# Editing a minibinder against a Death-on-curing family protein

The target is a Death-on-curing family protein from Actinomycetes.

Target sequence: MTSHLTVDEAKRFLGRYGFFVRDEGLLAAAVTRPGTSIMGQDAFVSLELKAAVLLGSAARNHPLVDGNKRTSWTLMVLFLWLNGYQHDFDTDSAFDLVVGVAAGRLSLEESSARIADHMVPRES

Starting binder sequence: MEDDFDDENDKRWIELTSAVMKYGSDKLTLDILISVLAEVAGNLKLSEEEVEEIVEEVIEEEEQ

A model of the two together, with the target as the first chain:
């Protein structure tokens, strides 16, 4: 069973850091997209695919005035944590992922594969 | 030039939030984790060692 971030949880993080939400509807769309269901089935089946969808939607939908890349990264790592994972990206590889996704240079397949390569269980 | 400054801050953000996730434990709730992430992200001059200390202190408080 996948654990999903709620819009309220995302808004609590943003409010505490002071990022200004330009369009709450776009924020909600990005946060809820990983759990999209078609005829009772997940549209995004794997955990890494869901994480990539969250990252991409937050980075490209521009729900904030500023900080969309930083927020997209943070929401994605929180999503992994909720599902029992941390990550082992080095900083440059993580930055390249976020920038590549935000710029539209990485497909969902490519970004999910990178996330899958770096997902690490939080506990053994 | 402005992009370069944004890039440096973005990388530091990634580094510090990654440290929070690395040193965090299953004893923290999501609400507490969000608070720690926001505190760390609000001070991009913190070192990784300082982030580890913050997380360990919060874990100790939750174990009480």
């Amino acid at each position: 069973m996948t654990s999903h971030l709620t819009v309220d949880e995302a808004k609590r993080f943003l409010g505490r850091y002071g990022f200004f939400v330009r369009d709450e509807g776009l924020l909600a769309a990005a946060v809820t997209r990983p759990g999209t269901s078609i005829m009772g089935q997940d549209a995004f089946v794997s955990l890494e695919l869901k994480a990539a969808v969250l990252l991409g939607s937050a980075a490209r939908n521009h729900p904030l005035v500023d900080g969309n890349k930083r927020t997209s990264w943070t929401l994605m790592v929180l999503f992994l944590w909720l599902n029992g994972y941390q990550h082992d990206f080095d900083t440059d590889s993580a930055f390249d992922l976020v920038v590549g996704v935000a710029a539209g240079r990485l497909s969902l397949e490519e970004s999910s594969a990178r996330i899958a390569d770096h997902m690490v269980p939080r506990e053994s | 030039m402005e992009d370069d400054f944004d890039d440096e801050n973005d990388k530091r953000w990634i580094e510090l939030t990654s440290a929070v996730m690395k040193y965090g434990s299953d004893k923290l709730t999501l609400d507490i984790l969000i608070s720690v992430l926001a505190e760390v992200a609000g001070n991009l001059k913190l070192s990784e060692e300082e982030v580890e200390e913050i997380v360990e202190e919060v874990i100790e408080e939750e174990e009480q």

All structures and binding outcomes here are computed, and none has been checked by experiment.

## 1. A41V

Ala41, in the binder's second helix, packs against target Tyr17 and hydrogen-bonds to it through the backbone. With valine, predicted binding is improved. The hydrogen bond disappears but the packing remains, so the larger, branched side chain probably covers the aromatic ring better. This variant becomes the current lead.

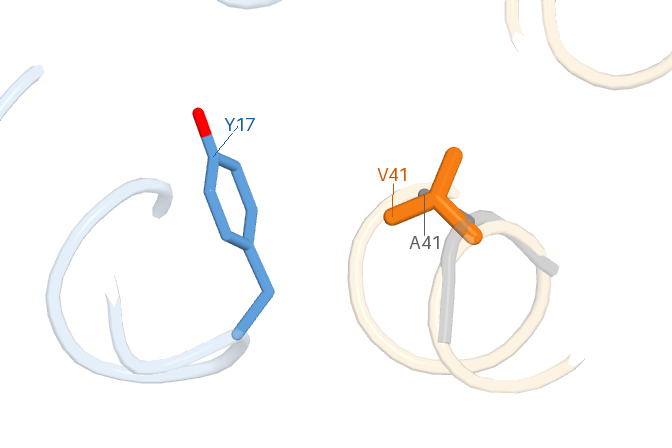
A41V beside target Tyr17, with the old side chain in gray, the new one in orange and target residues in blue. Only one of the repeated predictions is pictured each time, with dashes for its possible hydrogen bonds; some don't hold up in repeat predictions, and the text doesn't count them.

## 2. D7R/W13F

In the binder's first helix, Asp7 touches target Phe95, while Trp13 lies against target Phe13, Tyr17, Phe19 and Arg70, hydrogen-bonding to Thr74 and the Arg70 backbone. Predicted binding is unchanged. Arg7 still touches Phe95. The binder's new phenylalanine meets Tyr17, Arg70 and Trp73 but cannot make tryptophan's hydrogen bonds. The edits may be harmless or may offset each other, and neither is kept.

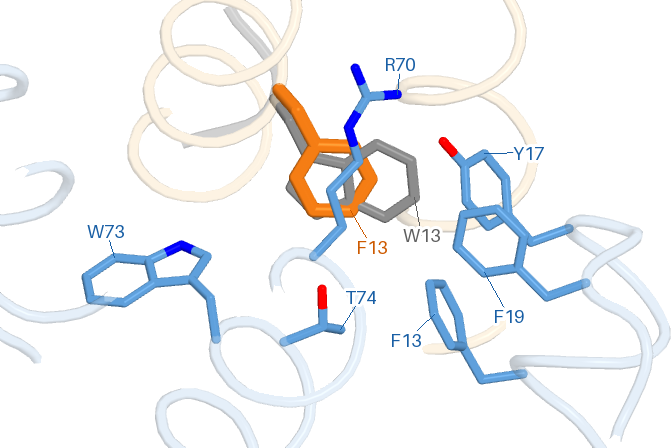
W13F among target Phe13, Tyr17, Phe19, Arg70, Trp73 and Thr74.

## 3. I34M/V41L

On the binder's second helix, Ile34 contacts target Glu9, Arg12 and Phe13, and Val41 contacts Tyr17. The modelled interaction stays about as strong. Met34 trades Arg12 for Leu78, and Leu41 remains on Tyr17. Both positions seem to accept another hydrophobic side chain, but the current lead stands.

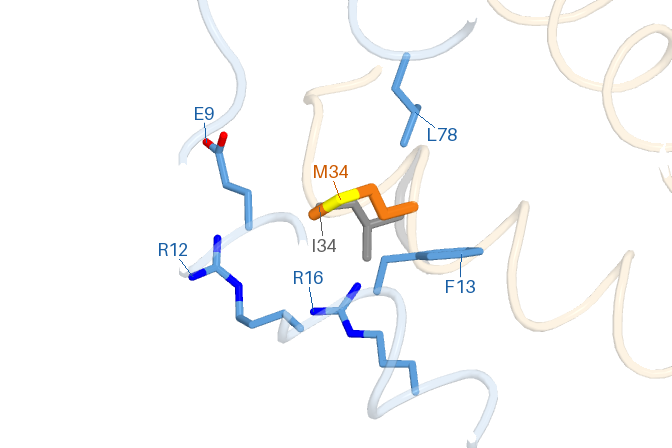
I34M with target Glu9, Arg12, Phe13, Arg16 and Leu78.

## 4. L30F

Binder Leu30, early in the second helix, rests on target Leu5, Glu9 and Leu82. Phenylalanine leaves predicted binding unchanged. The ring also reaches target Leu78 and Trp81, but binder Met21 loses Leu78, so contact may simply be redistributed. Leucine stays.

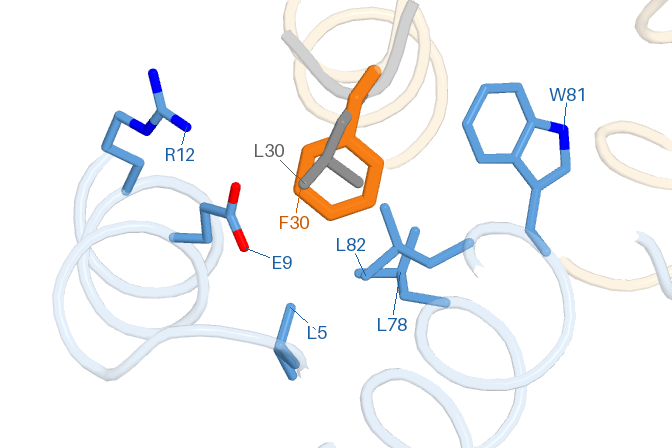
L30F with target Leu5, Glu9, Leu78, Trp81 and Leu82.

## 5. D31Y

The next binder residue, Asp31, forms a salt bridge with target Arg12. With tyrosine, predicted binding is sharply reduced. The complex cannot be modelled reliably, so contacts offer no explanation. A bulky, uncharged ring may fit poorly here, and the edit is dropped.

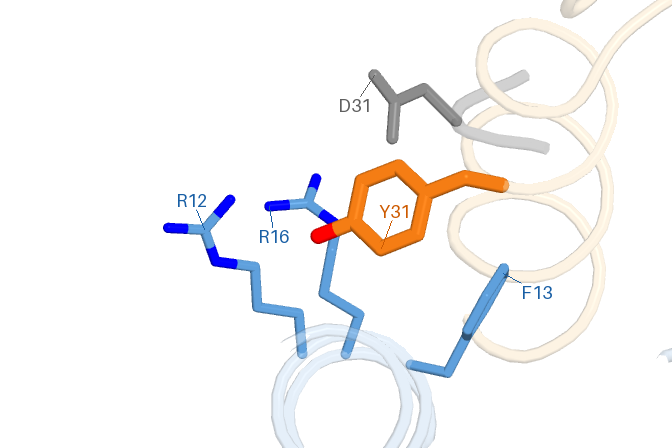
D31Y near target Arg12, Phe13 and Arg16.

## 6. D7R/D10T

Binder Asp7 and Asp10, a turn apart in the first helix, both touch target Phe95, and Asp10 also forms salt bridges with Lys69 and Arg70. The modelled interaction gets stronger. Both new residues contact Phe95, and position 10 gives up its salt bridges. Perhaps threonine's methyl group and arginine's long chain suit the ring better than carboxylates do, though neither edit is tested alone. Both enter the current lead.

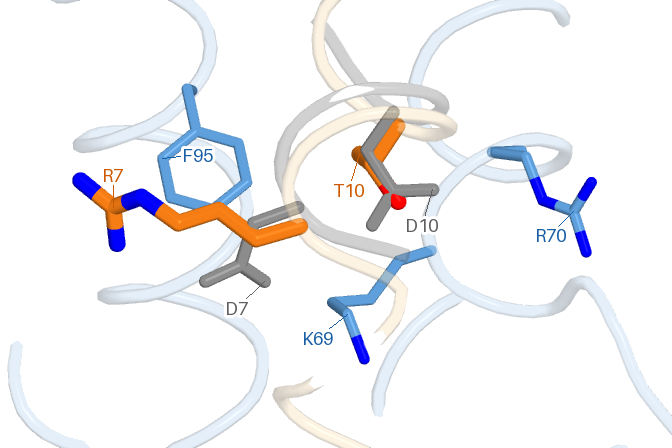
D7R/D10T with target Lys69, Arg70 and Phe95.

## 7. I34H/A38Y

Binder Ile34 sits on target Glu9, Arg12 and Phe13, and Ala38, a turn later, on Phe13, Arg16 and Tyr17. Predicted binding is greatly reduced. His34 hydrogen-bonds to Arg16, but Tyr38 loses Phe13, binder Trp13 loses both Phe13 and its bond to the Arg70 backbone, and binder Leu37 leaves target Leu78. The two rings probably crowd a closely packed surface. The pair is discarded.

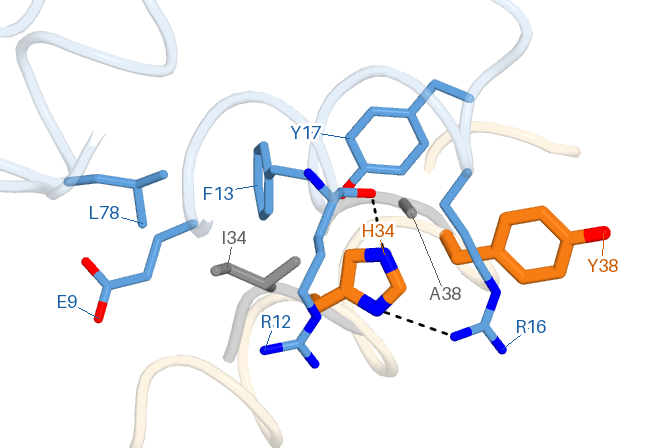
I34H/A38Y with target Glu9, Arg12, Phe13, Arg16, Tyr17 and Leu78.

## 8. L30F

This edit returns in the current lead, where binder Leu30 touches target Glu9, Trp81 and Leu82. Again, predicted binding is unchanged. Phe30 adds target Leu5 and Leu78, while binder Ile34 slips off Glu9 and Arg12. The ring's gains again seem to come at a neighbour's expense, and leucine is retained.

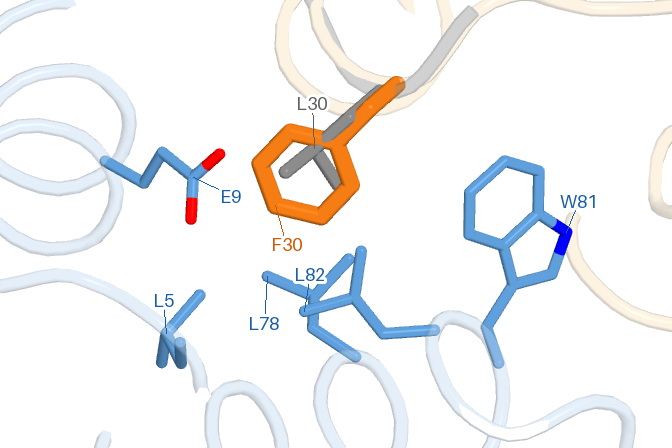
L30F amid target Leu5, Glu9, Leu78, Trp81 and Leu82.

## 9. K11V/L37W

Lys11, in the binder's first helix, packs on target Thr91 and Phe95 and pairs with Asp92. Leu37, in the second, contacts target Phe13 and Leu78. The modelled interaction gets much weaker. Val11 keeps the packing without the salt bridge. Trp37 additionally reaches target Thr74 and Val77, while binder Trp13 loses its bond to the Arg70 backbone. The lost charge, the added bulk or both could be responsible, and neither edit is carried forward.

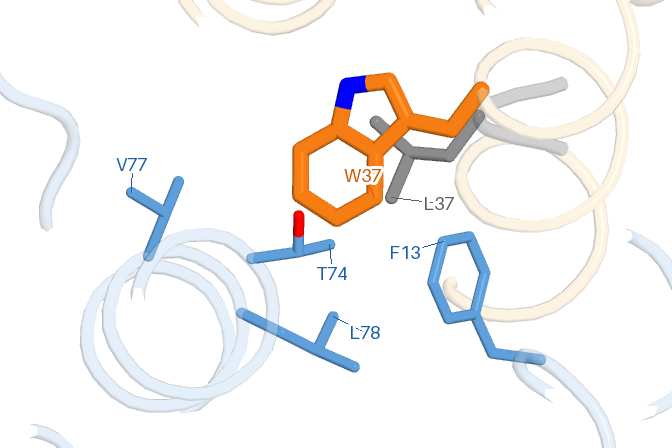
L37W with target Phe13, Thr74, Val77 and Leu78.

## 10. D26Q/G42K

Asp26, in the loop between the binder's helices, forms a salt bridge with target Arg122 and touches Ser124. Gly42, in the second helix, only grazes target Tyr17. Predicted binding is improved. Gln26 lies against target Glu123 and hydrogen-bonds to its backbone, while Lys42 packs on Tyr17 and bonds to the Arg16 backbone.

A neutral amide may suit the acidic Glu123 better than aspartate does, and lysine offers both more surface and a greater helix preference than glycine. Their separate shares are unknown, and both join the current lead.

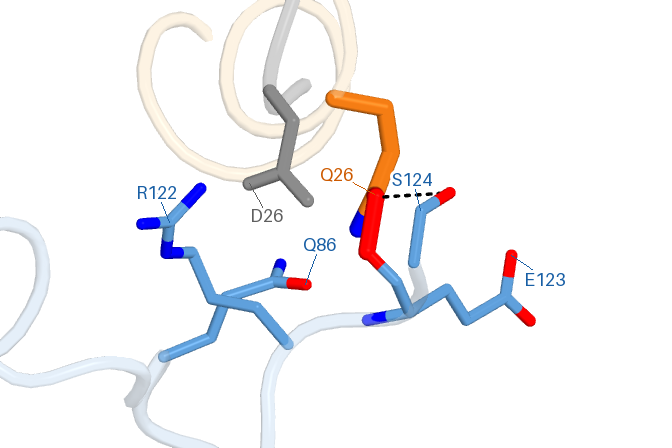
D26Q beside target Gln86, Arg122, Glu123 and Ser124.

## 11. K11R

Binder Lys11 lies along target Thr91 and Phe95, with its charge paired to Asp92. Arginine makes no appreciable difference to predicted binding. It preserves these contacts, suggesting that either long, positive side chain serves. Lysine remains.

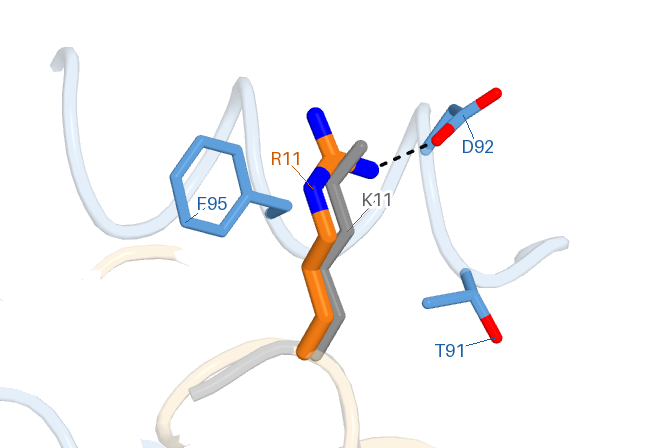
K11R with target Thr91, Asp92 and Phe95.

## 12. E39N

Glu39, in the binder's second helix, packs against target Arg16 and forms a salt bridge with it. The modelled interaction holds steady with asparagine. Asn39 has no lasting target contact, but binder Ser35 now packs on Arg16, so the bridge appears dispensable. The edit is not adopted.

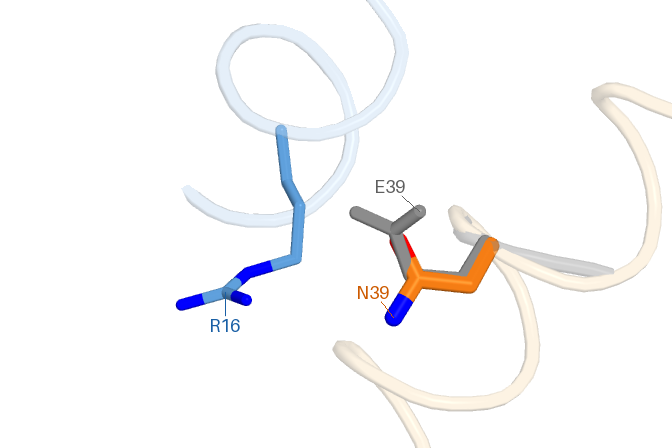
E39N near target Arg16.

## 13. I34R/L37Q

Binder Ile34 and Leu37 flank target Phe13, with Ile34 also touching Glu9 and Arg12, and Leu37 touching Leu78. Predicted binding falls steeply. Arg34 brings its positive charge close to target Arg12, and Gln37 leaves Phe13 and Leu78 to hydrogen-bond with Tyr17. Binder Trp13 also loses Phe13 and its bond to the Arg70 backbone. Charge repulsion and lost hydrophobic packing are both plausible causes. The current lead is kept.

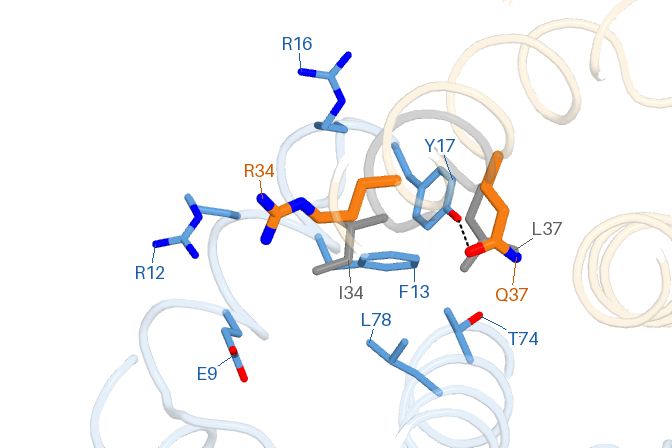
I34R/L37Q with target Glu9, Arg12, Phe13, Arg16, Tyr17 and Leu78.

## 14. S18A

Ser18, in the binder's first helix, hydrogen-bonds to target His87. With alanine, predicted binding is unchanged. That bond disappears, as does the one between binder Thr17 and target Trp73, so these polar contacts may contribute little. Serine stays.

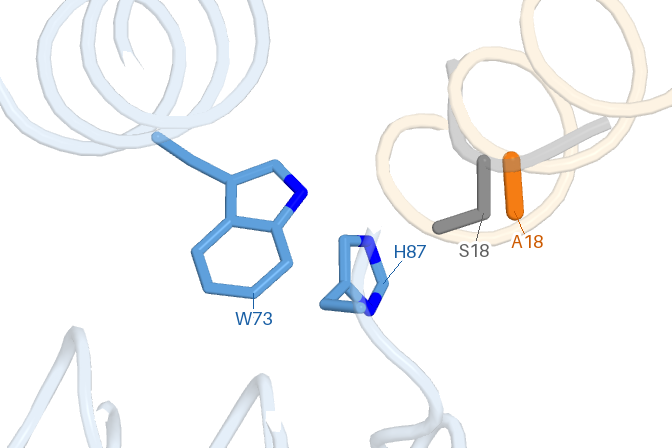
S18A near target Trp73 and His87.

## 15. D31E

This edit lengthens binder Asp31, the salt-bridge partner of target Arg12, by one carbon. The modelled interaction is about as strong as before. Glu31 only brushes Arg12, so tyrosine's effect in variant 5 probably involves more than a broken salt bridge, perhaps its bulk or lack of charge. Aspartate is retained.

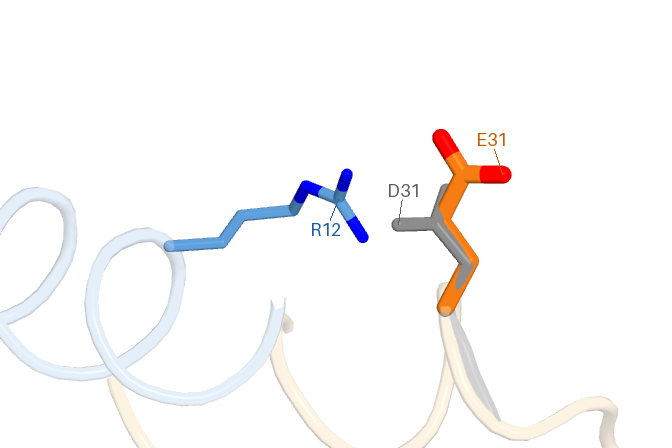
D31E beside target Arg12.

## 16. I14W/M21G

In the binder's first helix, Ile14 nestles among target Trp73, Thr91, Ala94 and Phe95, and Met21 rests on Leu78 and Trp81. The modelled interaction becomes far weaker. Trp14 adds target Arg70 and Val98, but Gly21 scarcely reaches the target. Binder Lys11 loses Phe95, and binder Ser25 loses its backbone bond to Trp81. Tryptophan may overfill its site, while glycine removes packing and may loosen the helix. Both edits are dropped.

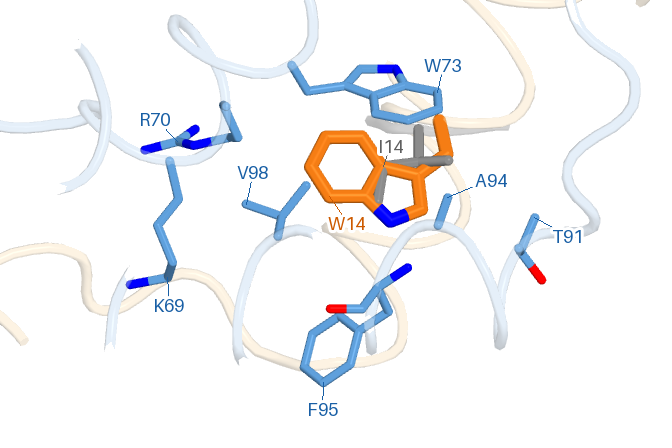
I14W among target Lys69, Arg70, Trp73, Thr91, Ala94, Phe95 and Val98.

## What the predictions favor

The best design is variant 10, carrying D7R/D10T/D26Q/A41V/G42K. Its interface is modelled with confidence, and its predicted binding is much improved over the start.

Final binder sequence: MEDDFDRENTKRWIELTSAVMKYGSQKLTLDILISVLAEVVKNLKLSEEEVEEIVEEVIEEEEQ

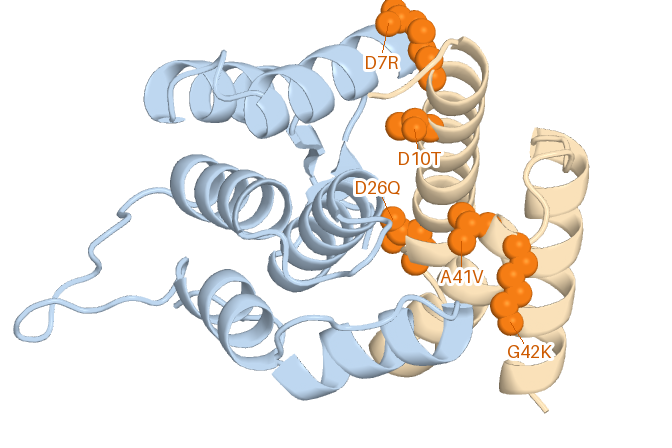
The final complex, with the target pale blue, the binder pale orange and the side chains that differ from the start as orange spheres.

The predictions favor a hydrophobic center formed by both binder helices. Trp13, Ile34, Leu37 and Ala38 surround target Phe13, Ile14 sits between target Trp73 and Phe95, and Met21 and Leu30 cover target Trp81. Position 30 accepts leucine or phenylalanine, and position 34 isoleucine or methionine.

Around this center, the models favor valine at binder position 41 and lysine at 42 against target Tyr17, glutamine at 26 beside Glu123, and arginine at 7 with threonine at 10 over Phe95. Only the valine's benefit is isolated. Position 11 suits a long, positive side chain facing target Asp92, and position 31 an acidic one near Arg12, while the polar contacts of binder Ser18 and Glu39 appear optional.

The predictions argue against tyrosine at binder position 31 and, on the evidence of paired edits, against large rings at 14, 37 or 38, histidine or arginine at 34, glutamine at 37, valine at 11 and glycine at 21. In the center, they favor preserving a close hydrophobic fit over adding bulk or polar groups.